Engineer: The target is a BACON domain-containing protein from Bacteroides: MTVAPSSLNFTSAADNTGKTITATTKESAVSASSTETWCKTSVSGKVVTVKVIENSGASARTATVNISTASEFGSVKVTQEGTTI

The starting nanobody, numbered sequentially along its chain, is: QVQLQESGGGLVQAGGSLRLSCAASGRTSSLFVMGWFRQAPGKEREFVAAINVLVGETKYVDSVKGRFTISRDNSKNTVYLEMNSLKPEDTAVYYCGAVLLGGSYTPSVGTMDYWGQGTQVTVSS

In silico complex, binder last:
């Protein structure tokens, strides 16, 4: 399985539209999960949509989106910037 | 730099049980998947089991489902393969492999970023 892109970057603002990850696989189904509650995933076919809540902290934060099929694992690094003043 | 060390191999009678361990050391914070492959004499190395060490999701080759269990102890950076109801066809050198974050895993030798040196499992009838 190949996932593209291999990383996503968000500003500190919430992103309720989301950014997408496309999985290329011969397997029939894809599932996704996130290591962090602020980084939310949903799946349609082999496309994973990633949405984030606002990061009100000063520091950037990271999450991993796990993507899997019957036989395969993939990971995508998600970085969300902190809020600057 | 990740180092993998297998242990727990040995000789066992058919129907018996063994537990393999694979301890990871070095820069283990970037580990994504750990797994077991095996190579019988004169055969290619084949997939046995894998675990996503971040979330605990597991995969198995069909021939070991219900008999083998992969598990993790993240506090020790170690994965285990509990092998039950062993058969002579399970005789092989068992290799631990690992995939780093940002990679993808398929049940293929070529996807592994790191390998251990292997541990022999022999199942006699």
């Amino acid at each position: 399985m190949t996932v593209a892109p291999s990383s996503l970057n968000f500003t500190s603002a919430a992103d309720n539209t989301g950014k997408t990850i496309t999985a290329t696989t011969k397997e029939s189904a894809v599932s996704a999960s996130s290591t962090e509650t602020w980084c939310k995933t949903s799946v349609s076919g082999k496309v994973v949509t990633v949405k984030v809540i606002e990061n009100s902290g000063a520091s950037a934060r990271t999450a991993t989106v796990n993507i899997s099929t019957a036989s395969e694992f993939g990971s995508v690094k998600v970085t969300q910037e902190g809020t600057t003043i | 730099q990740v180092q993998l060390q297998e242990s727990g191999g040995g000789l066992v009678q058919a129907g018996g049980s063994l537990r393999l361990s694979c301890a990871a050391s070095g820069r283990t914070s970037s580990l994504f998947v750990m797994g077991w492959f095996r190579q019988a004499p004169g055969k290619e190395r084949e997939f046995v089991a894998a675990i996503n060490v971040l979330v605990g999701e597991t995969k198995y080759v069909d021939s070991v489902k219900g008999r083998f269990t992969i598990s993790r102890d993240n506090s020790k950076n170690t994965v285990y393969l509990e092998m039950n109801s062993l058969k002579p066809e399970d005789t092989a050198v068992y290799y631990c492999g690992a995939v780093l974050l940002g990679g993808s895993y398929t049940p293929s030798v070529g996807t592994m970023d790191y390998w251990g040196q292997g541990t022999q499992v022999t199942v006699s009838s």

Analyst: All structures and binding changes here are computed predictions, not lab measurements.

Engineer: The first design combines N52V, G102A and S104H. These binder positions hydrogen-bond to target Asn66, Ser75 and Met1, respectively. Which direction would binding move?

Analyst: Sharply downward, most likely. No reliable binding pose emerges. Valine cannot reproduce the CDR2 asparagine's hydrogen bond, but either CDR3 change could also be responsible.

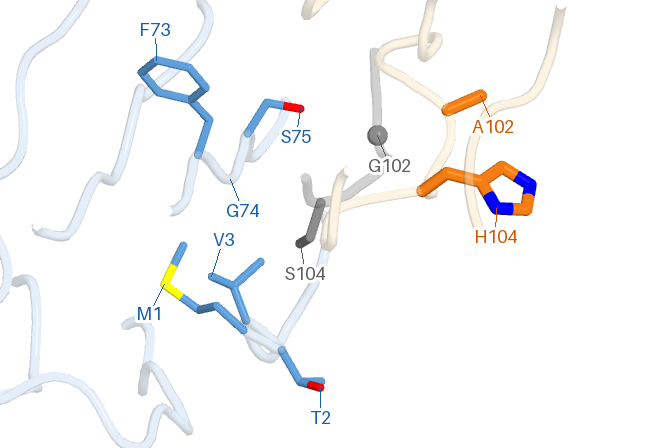
S104H and G102A on the parent's pose near target Met1 and Ser75, with old side chains gray, new ones orange and target residues blue. Dashes in these pictures mark polar contacts in a single prediction; some don't hold up in repeat predictions, and the text doesn't count them.

Engineer: In CDR1, Phe32 lies against target Phe73, Gly74 and Ser75. With F32S, should we expect improvement?

Analyst: No, expect a steep decline, with no dependable pose. Serine is probably too small to cover this stretch of strand.

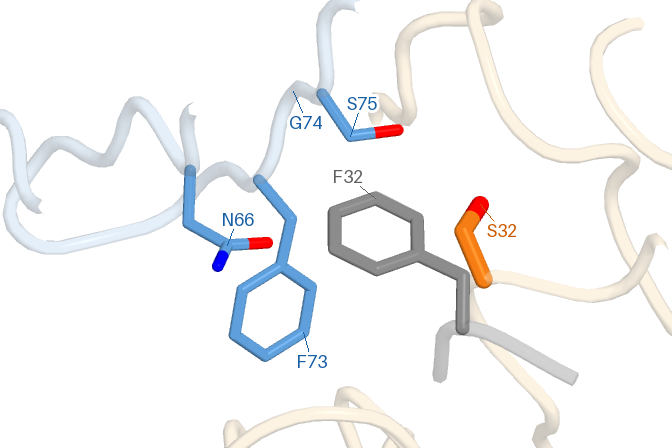
F32S beside target Phe73, Gly74 and Ser75.

Engineer: Tyr105 in CDR3 touches target Phe73 and shares a backbone hydrogen bond with it. What's the verdict on Y105F?

Analyst: Favourable: predicted binding improves, and this becomes the parent, the design to beat. Both contacts persist, so the hydroxyl seems dispensable, though the contacts don't explain the gain.

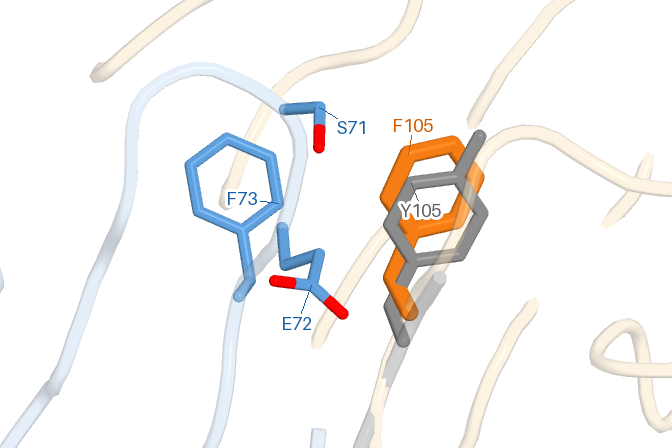
Y105F near target Glu72 and Phe73.

Engineer: Next come V55I, L100A and S104I. Val55 in CDR2 meets target Asn66, Leu100 has no stable contact, and Ser104 bonds to the target's Met1 backbone. Does this strengthen, weaken or preserve binding?

Analyst: Strengthens, by this estimate, and all three are carried forward. Ile55 still meets Asn66, while Ile104 rests against target Met1 and Val3. That nonpolar contact may outweigh losing Ser104's bond and one between binder Thr106 and target Glu72, but no change is isolated.

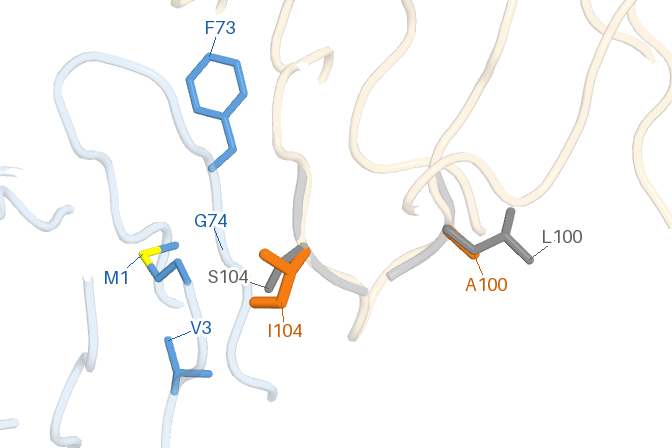
S104I and L100A, with target Met1, Val3 and Phe73.

Engineer: Asn52 bonds to target Asn66, Phe105 lies against target Phe73, and Thr106 touches target Glu72. True or false: N52S, F105W and T106V together would outperform the parent.

Analyst: False, they are predicted to underperform badly, with no trustworthy pose. A shortened hydrogen-bonding side chain, a bulkier ring and a lost hydroxyl are all plausible causes.

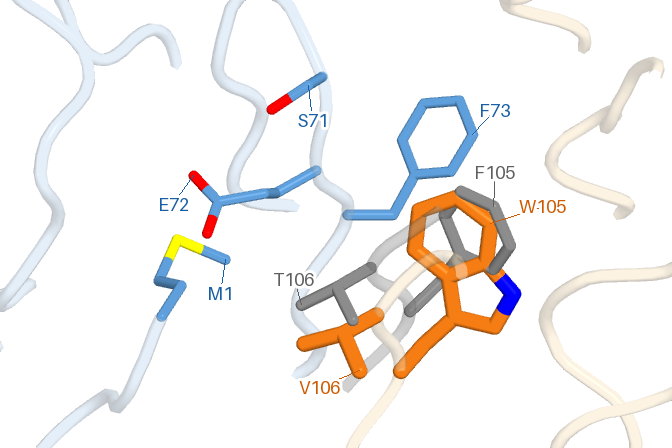
F105W and T106V on the parent's pose, near target Glu72 and Phe73.

Engineer: Suppose the parent takes I55V alone, trimming the side chain against target Asn66. Where would binding go?

Analyst: Far downward, most likely. Val55 only grazes target Ser33 and Asn66, and the pose shifts. Isoleucine's extra carbon may help seat CDR2, although the starting design manages with valine.

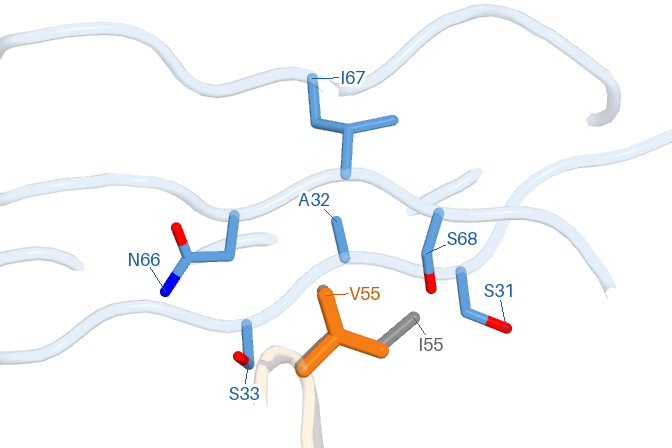
I55V near target Ser33 and Asn66, with the parent laid onto the new pose.

Engineer: Asn52 touches target Phe73 besides bonding to Asn66. Would N52F improve the binder?

Analyst: No, expect a large decline, and no convincing pose. A phenyl ring cannot make that hydrogen bond and probably crowds the site.

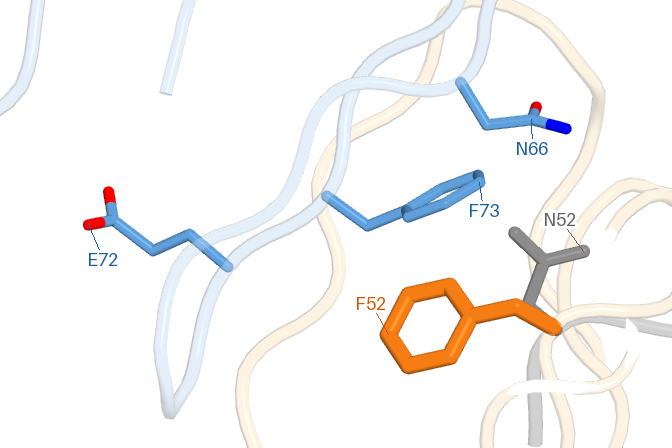
N52F beside target Asn66 and Phe73.

Engineer: Val33 in CDR1 also contacts target Phe73. What's the verdict on V33L?

Analyst: Unfavourable, with weaker predicted binding. Leu33 still touches Phe73, and binder Gly103 gains a backbone bond with target Ser75, so the contacts don't explain it. Compact valine may simply fit better.

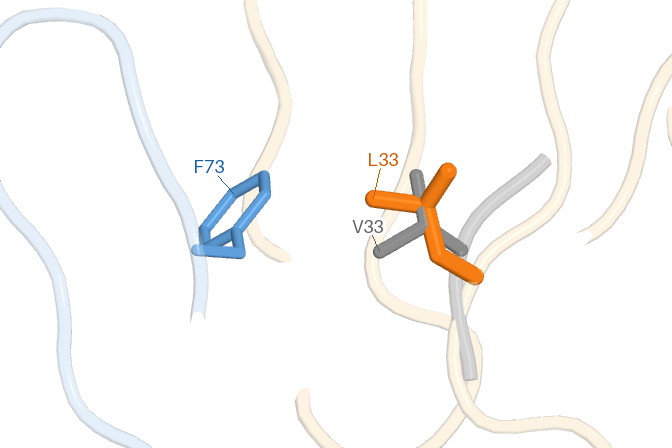
V33L beside target Phe73.

Engineer: What's your estimate for N52S alone, at the position contacting target Asn66 and Phe73?

Analyst: It weakens binding, by this estimate. Ser52 keeps the Phe73 contact but loses the Asn66 bond, probably for lack of reach. The drop is milder than with F105W and T106V included, suggesting that pair adds harm.

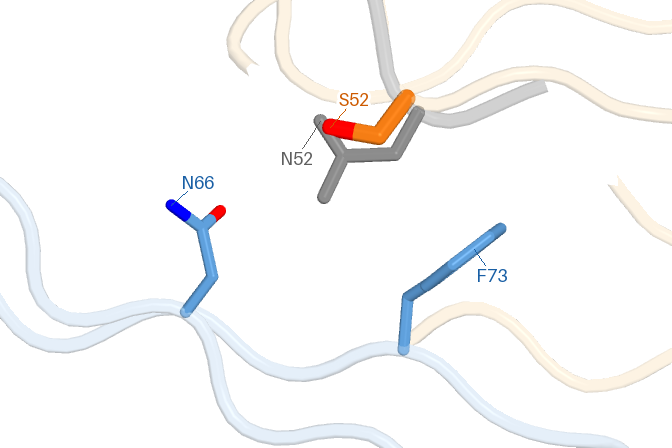
N52S beside target Asn66 and Phe73.

Engineer: Ile55 meets target Asn66, Leu101 brushes target Thr64 and Ser75, and Gly102's backbone bonds to Ser75. True or false: I55V, L101G and G102Y would beat the parent.

Analyst: False, the prediction is far worse, without a credible pose. I55V is already costly alone, so this says little about the two CDR3 changes.

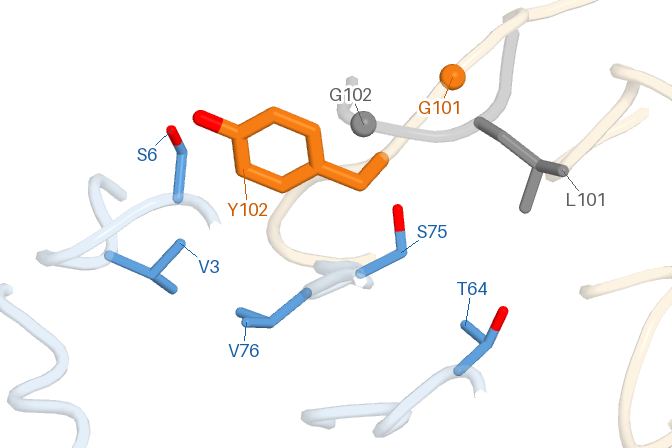
G102Y and L101G on the parent's pose, near target Thr64 and Ser75.

Engineer: Phe32 covers target Phe73 through Ser75, and Pro107 in CDR3 touches target Ser71. With F32Y and P107G, which way does binding move?

Analyst: Upward, most likely, making this the parent. Tyr32 keeps the ring's contacts and adds hydrogen bonds to the target backbone at Phe73 and Gly74. Gly107 makes no lasting contact. The added hydroxyl is a plausible cause, but greater loop flexibility could also contribute.

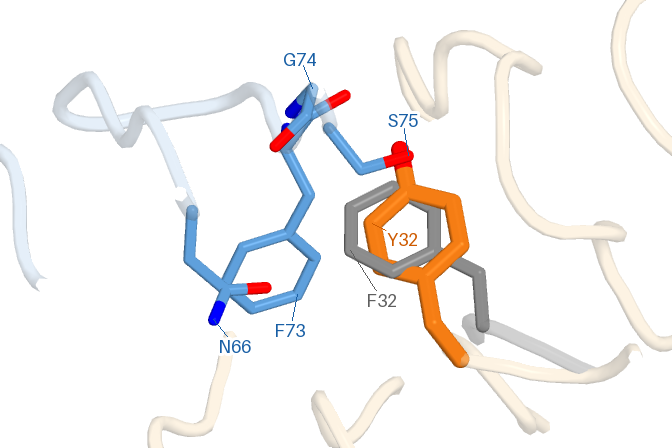
F32Y beside target Phe73, Gly74 and Ser75.

Engineer: Ala50 in CDR2 skims target Phe73, Gly102 bonds to target Ser75, and Ile104 meets target Met1 and Val3. Should A50M, G102T and I104W help?

Analyst: No, expect a severe decline, with no reliable pose. All three add bulk, so crowding is possible, but the culprit is unclear.

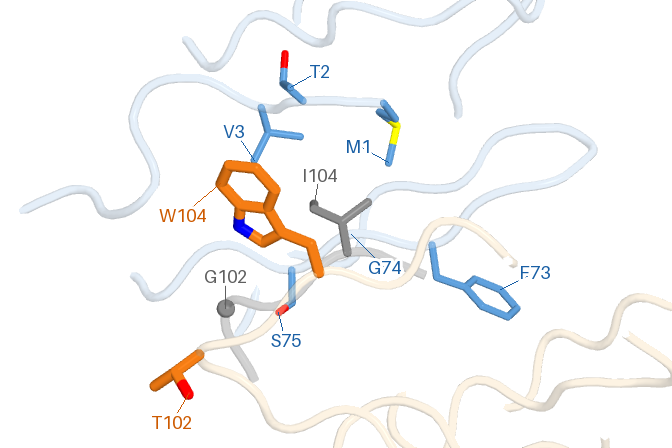
I104W and G102T on the parent's pose, near target Met1, Val3 and Ser75.

Engineer: What about Y32F, L54N and I55V? Tyr32 bonds to the target backbone, Leu54 in CDR2 lies against target Thr35 and Thr64, and Ile55 meets target Asn66.

Analyst: Strongly unfavourable, with much weaker predicted binding. Phe32 keeps the packing without the hydrogen bonds, Asn54 finds no consistent partner, and Val55 scarcely reaches target Ser33 and Asn66. These losses probably add up.

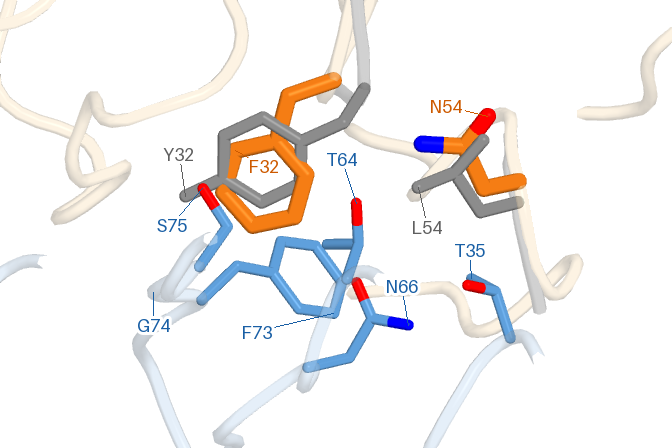
Y32F and L54N near target Thr35, Thr64 and Phe73.

Engineer: Leu101 lightly contacts target Thr64 and Ser75, while Ile104 covers target Met1 and Val3. How would you estimate L101Y with I104L?

Analyst: It greatly weakens binding, by this estimate, leaving no dependable pose. Tyrosine may be too large, or leucine's different branching may fit poorly. This design cannot separate the two.

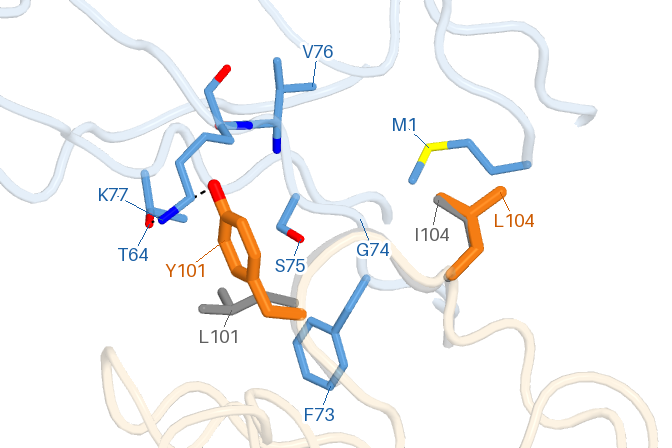
I104L and L101Y near target Met1, Thr64 and Ser75.

Engineer: Asn52 and Ile55 both contact target Asn66, the first through a hydrogen bond. True or false: N52L with I55Q would outperform the parent.

Analyst: False, it is predicted to underperform. Leu52 touches Asn66 and target Phe73 without hydrogen bonding, and Gln55 bonds to target Ser33. Binder Tyr32 trades its Phe73 bond for bonds to Asn66 and Ser75, and Gly103 also bonds to Ser75, but Leu54 leaves both target threonines. The new polar contacts apparently don't compensate.

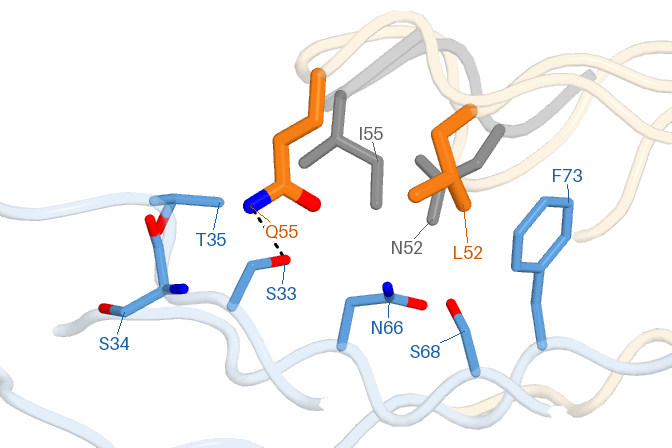
I55Q and N52L near target Ser33, Asn66 and Phe73.

Engineer: Tyr32 spans target Phe73 through Ser75. Where would Y32R take binding?

Analyst: Steeply downward, most likely. Arg32 bonds to target Thr64 and touches Ser75, but abandons Phe73 and Gly74. Binder Leu101 settles against target Ser75 and Lys77, evidently too little to compensate. As with serine, the missing ring seems to matter.

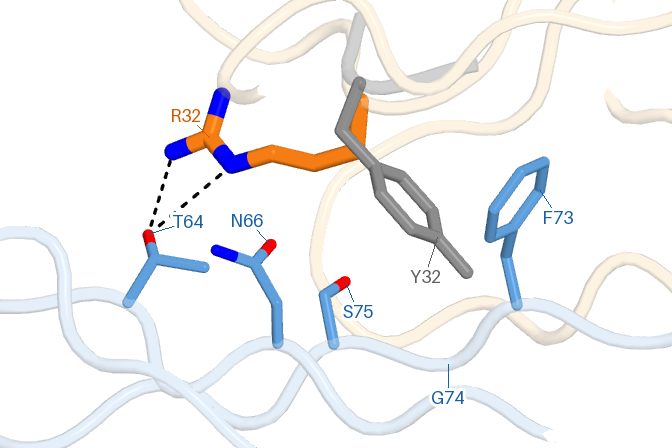
Y32R near target Thr64, Phe73, Gly74 and Ser75.

Engineer: Gly102 bonds to target Ser75 through its backbone. Should we expect improvement from G102N?

Analyst: No, expect no meaningful change, so the parent stays. Asn102 retains that bond and adds one to the target's Lys77 backbone. An exposed hydrogen bond may gain little when it merely replaces one with water.

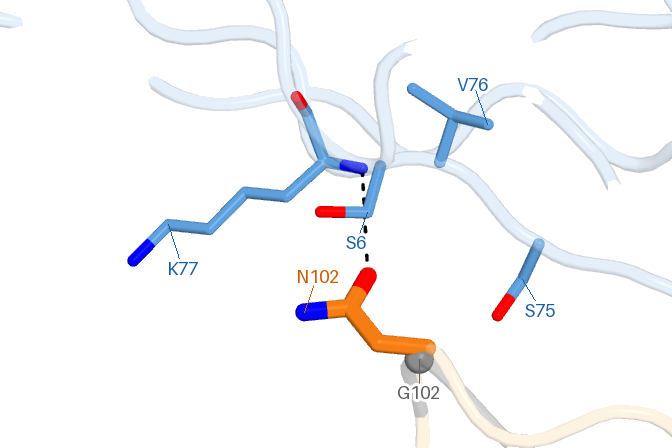
G102N near target Ser75 and Lys77.

Engineer: Ile55 meets target Asn66, and Gly102 holds target Ser75. What's the verdict on I55T with G102L?

Analyst: Neutral. Predicted binding is about unchanged, and neither is kept. Thr55 still touches Asn66, and Leu102 keeps the backbone bond while reaching target Val76 and Lys77. Binder Tyr32 swaps its Phe73 bond for one to Asn66. Gains and losses could cancel. Since threonine is about valine's size, size alone may not explain position 55.

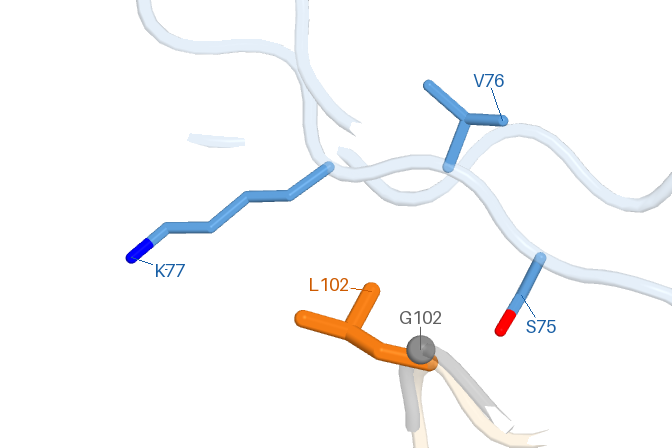
G102L near target Ser75, Val76 and Lys77.

Engineer: Leu54 rests on target Thr35 and Thr64, Ile55 on target Asn66, and Leu101 grazes target Thr64 and Ser75. Do L54I, I55V and L101I strengthen, weaken or preserve binding?

Analyst: They weaken it, by this estimate. Ile54 and Val55 make only glancing contacts, while Ile101 stays as marginal as leucine. Looser CDR2 packing is the likely reason.

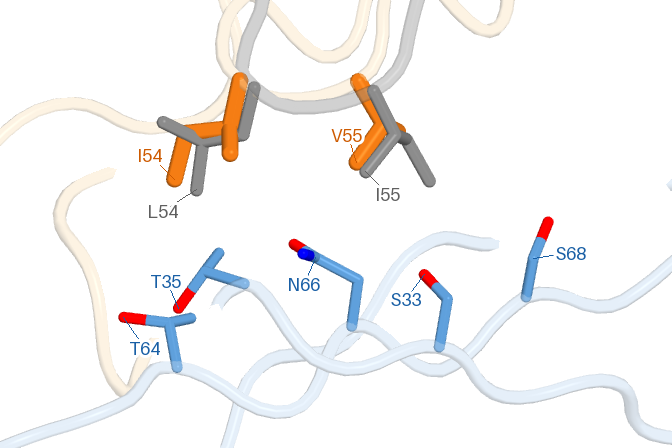
L54I and I55V near target Thr35, Thr64 and Asn66.

Engineer: Which design is best overall?

Analyst: The one carrying F32Y, V55I, L100A, S104I, Y105F and P107G. It has a confidently modelled interface and is predicted to bind far better than the start: QVQLQESGGGLVQAGGSLRLSCAASGRTSSLYVMGWFRQAPGKEREFVAAINVLIGETKYVDSVKGRFTISRDNSKNTVYLEMNSLKPEDTAVYYCGAVALGGIFTGSVGTMDYWGQGTQVTVSS

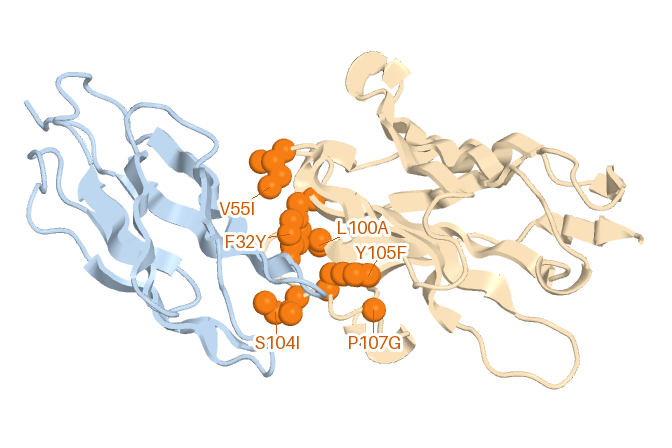
The final complex, with the target pale blue, the binder pale orange and changed side chains as orange spheres.

Engineer: What does this target want from a binder?

Analyst: The predictions favour surrounding target Phe73, with an aromatic ring at binder position 32, preferably tyrosine, compact Val33, and Phe105 with its backbone bond. Asn52 supplies the bond to target Asn66, and every design replacing it fares worse. Glu57 bonds to target Ser68, and Lys59 to the Thr69 and Ala70 backbone, though neither is varied.

Around that core, they favour close nonpolar contacts: Leu54 against the target threonines, Ile55 against Asn66, and Ile104 against Met1 and Val3, with the preferences at 54 and 104 resting on combined changes. Position 102 can accept a side chain while keeping its backbone bond to target Ser75. The predictions argue against removing the ring at 32, enlarging Val33, returning to valine at 55, or assuming that an extra hydrogen bond means tighter binding.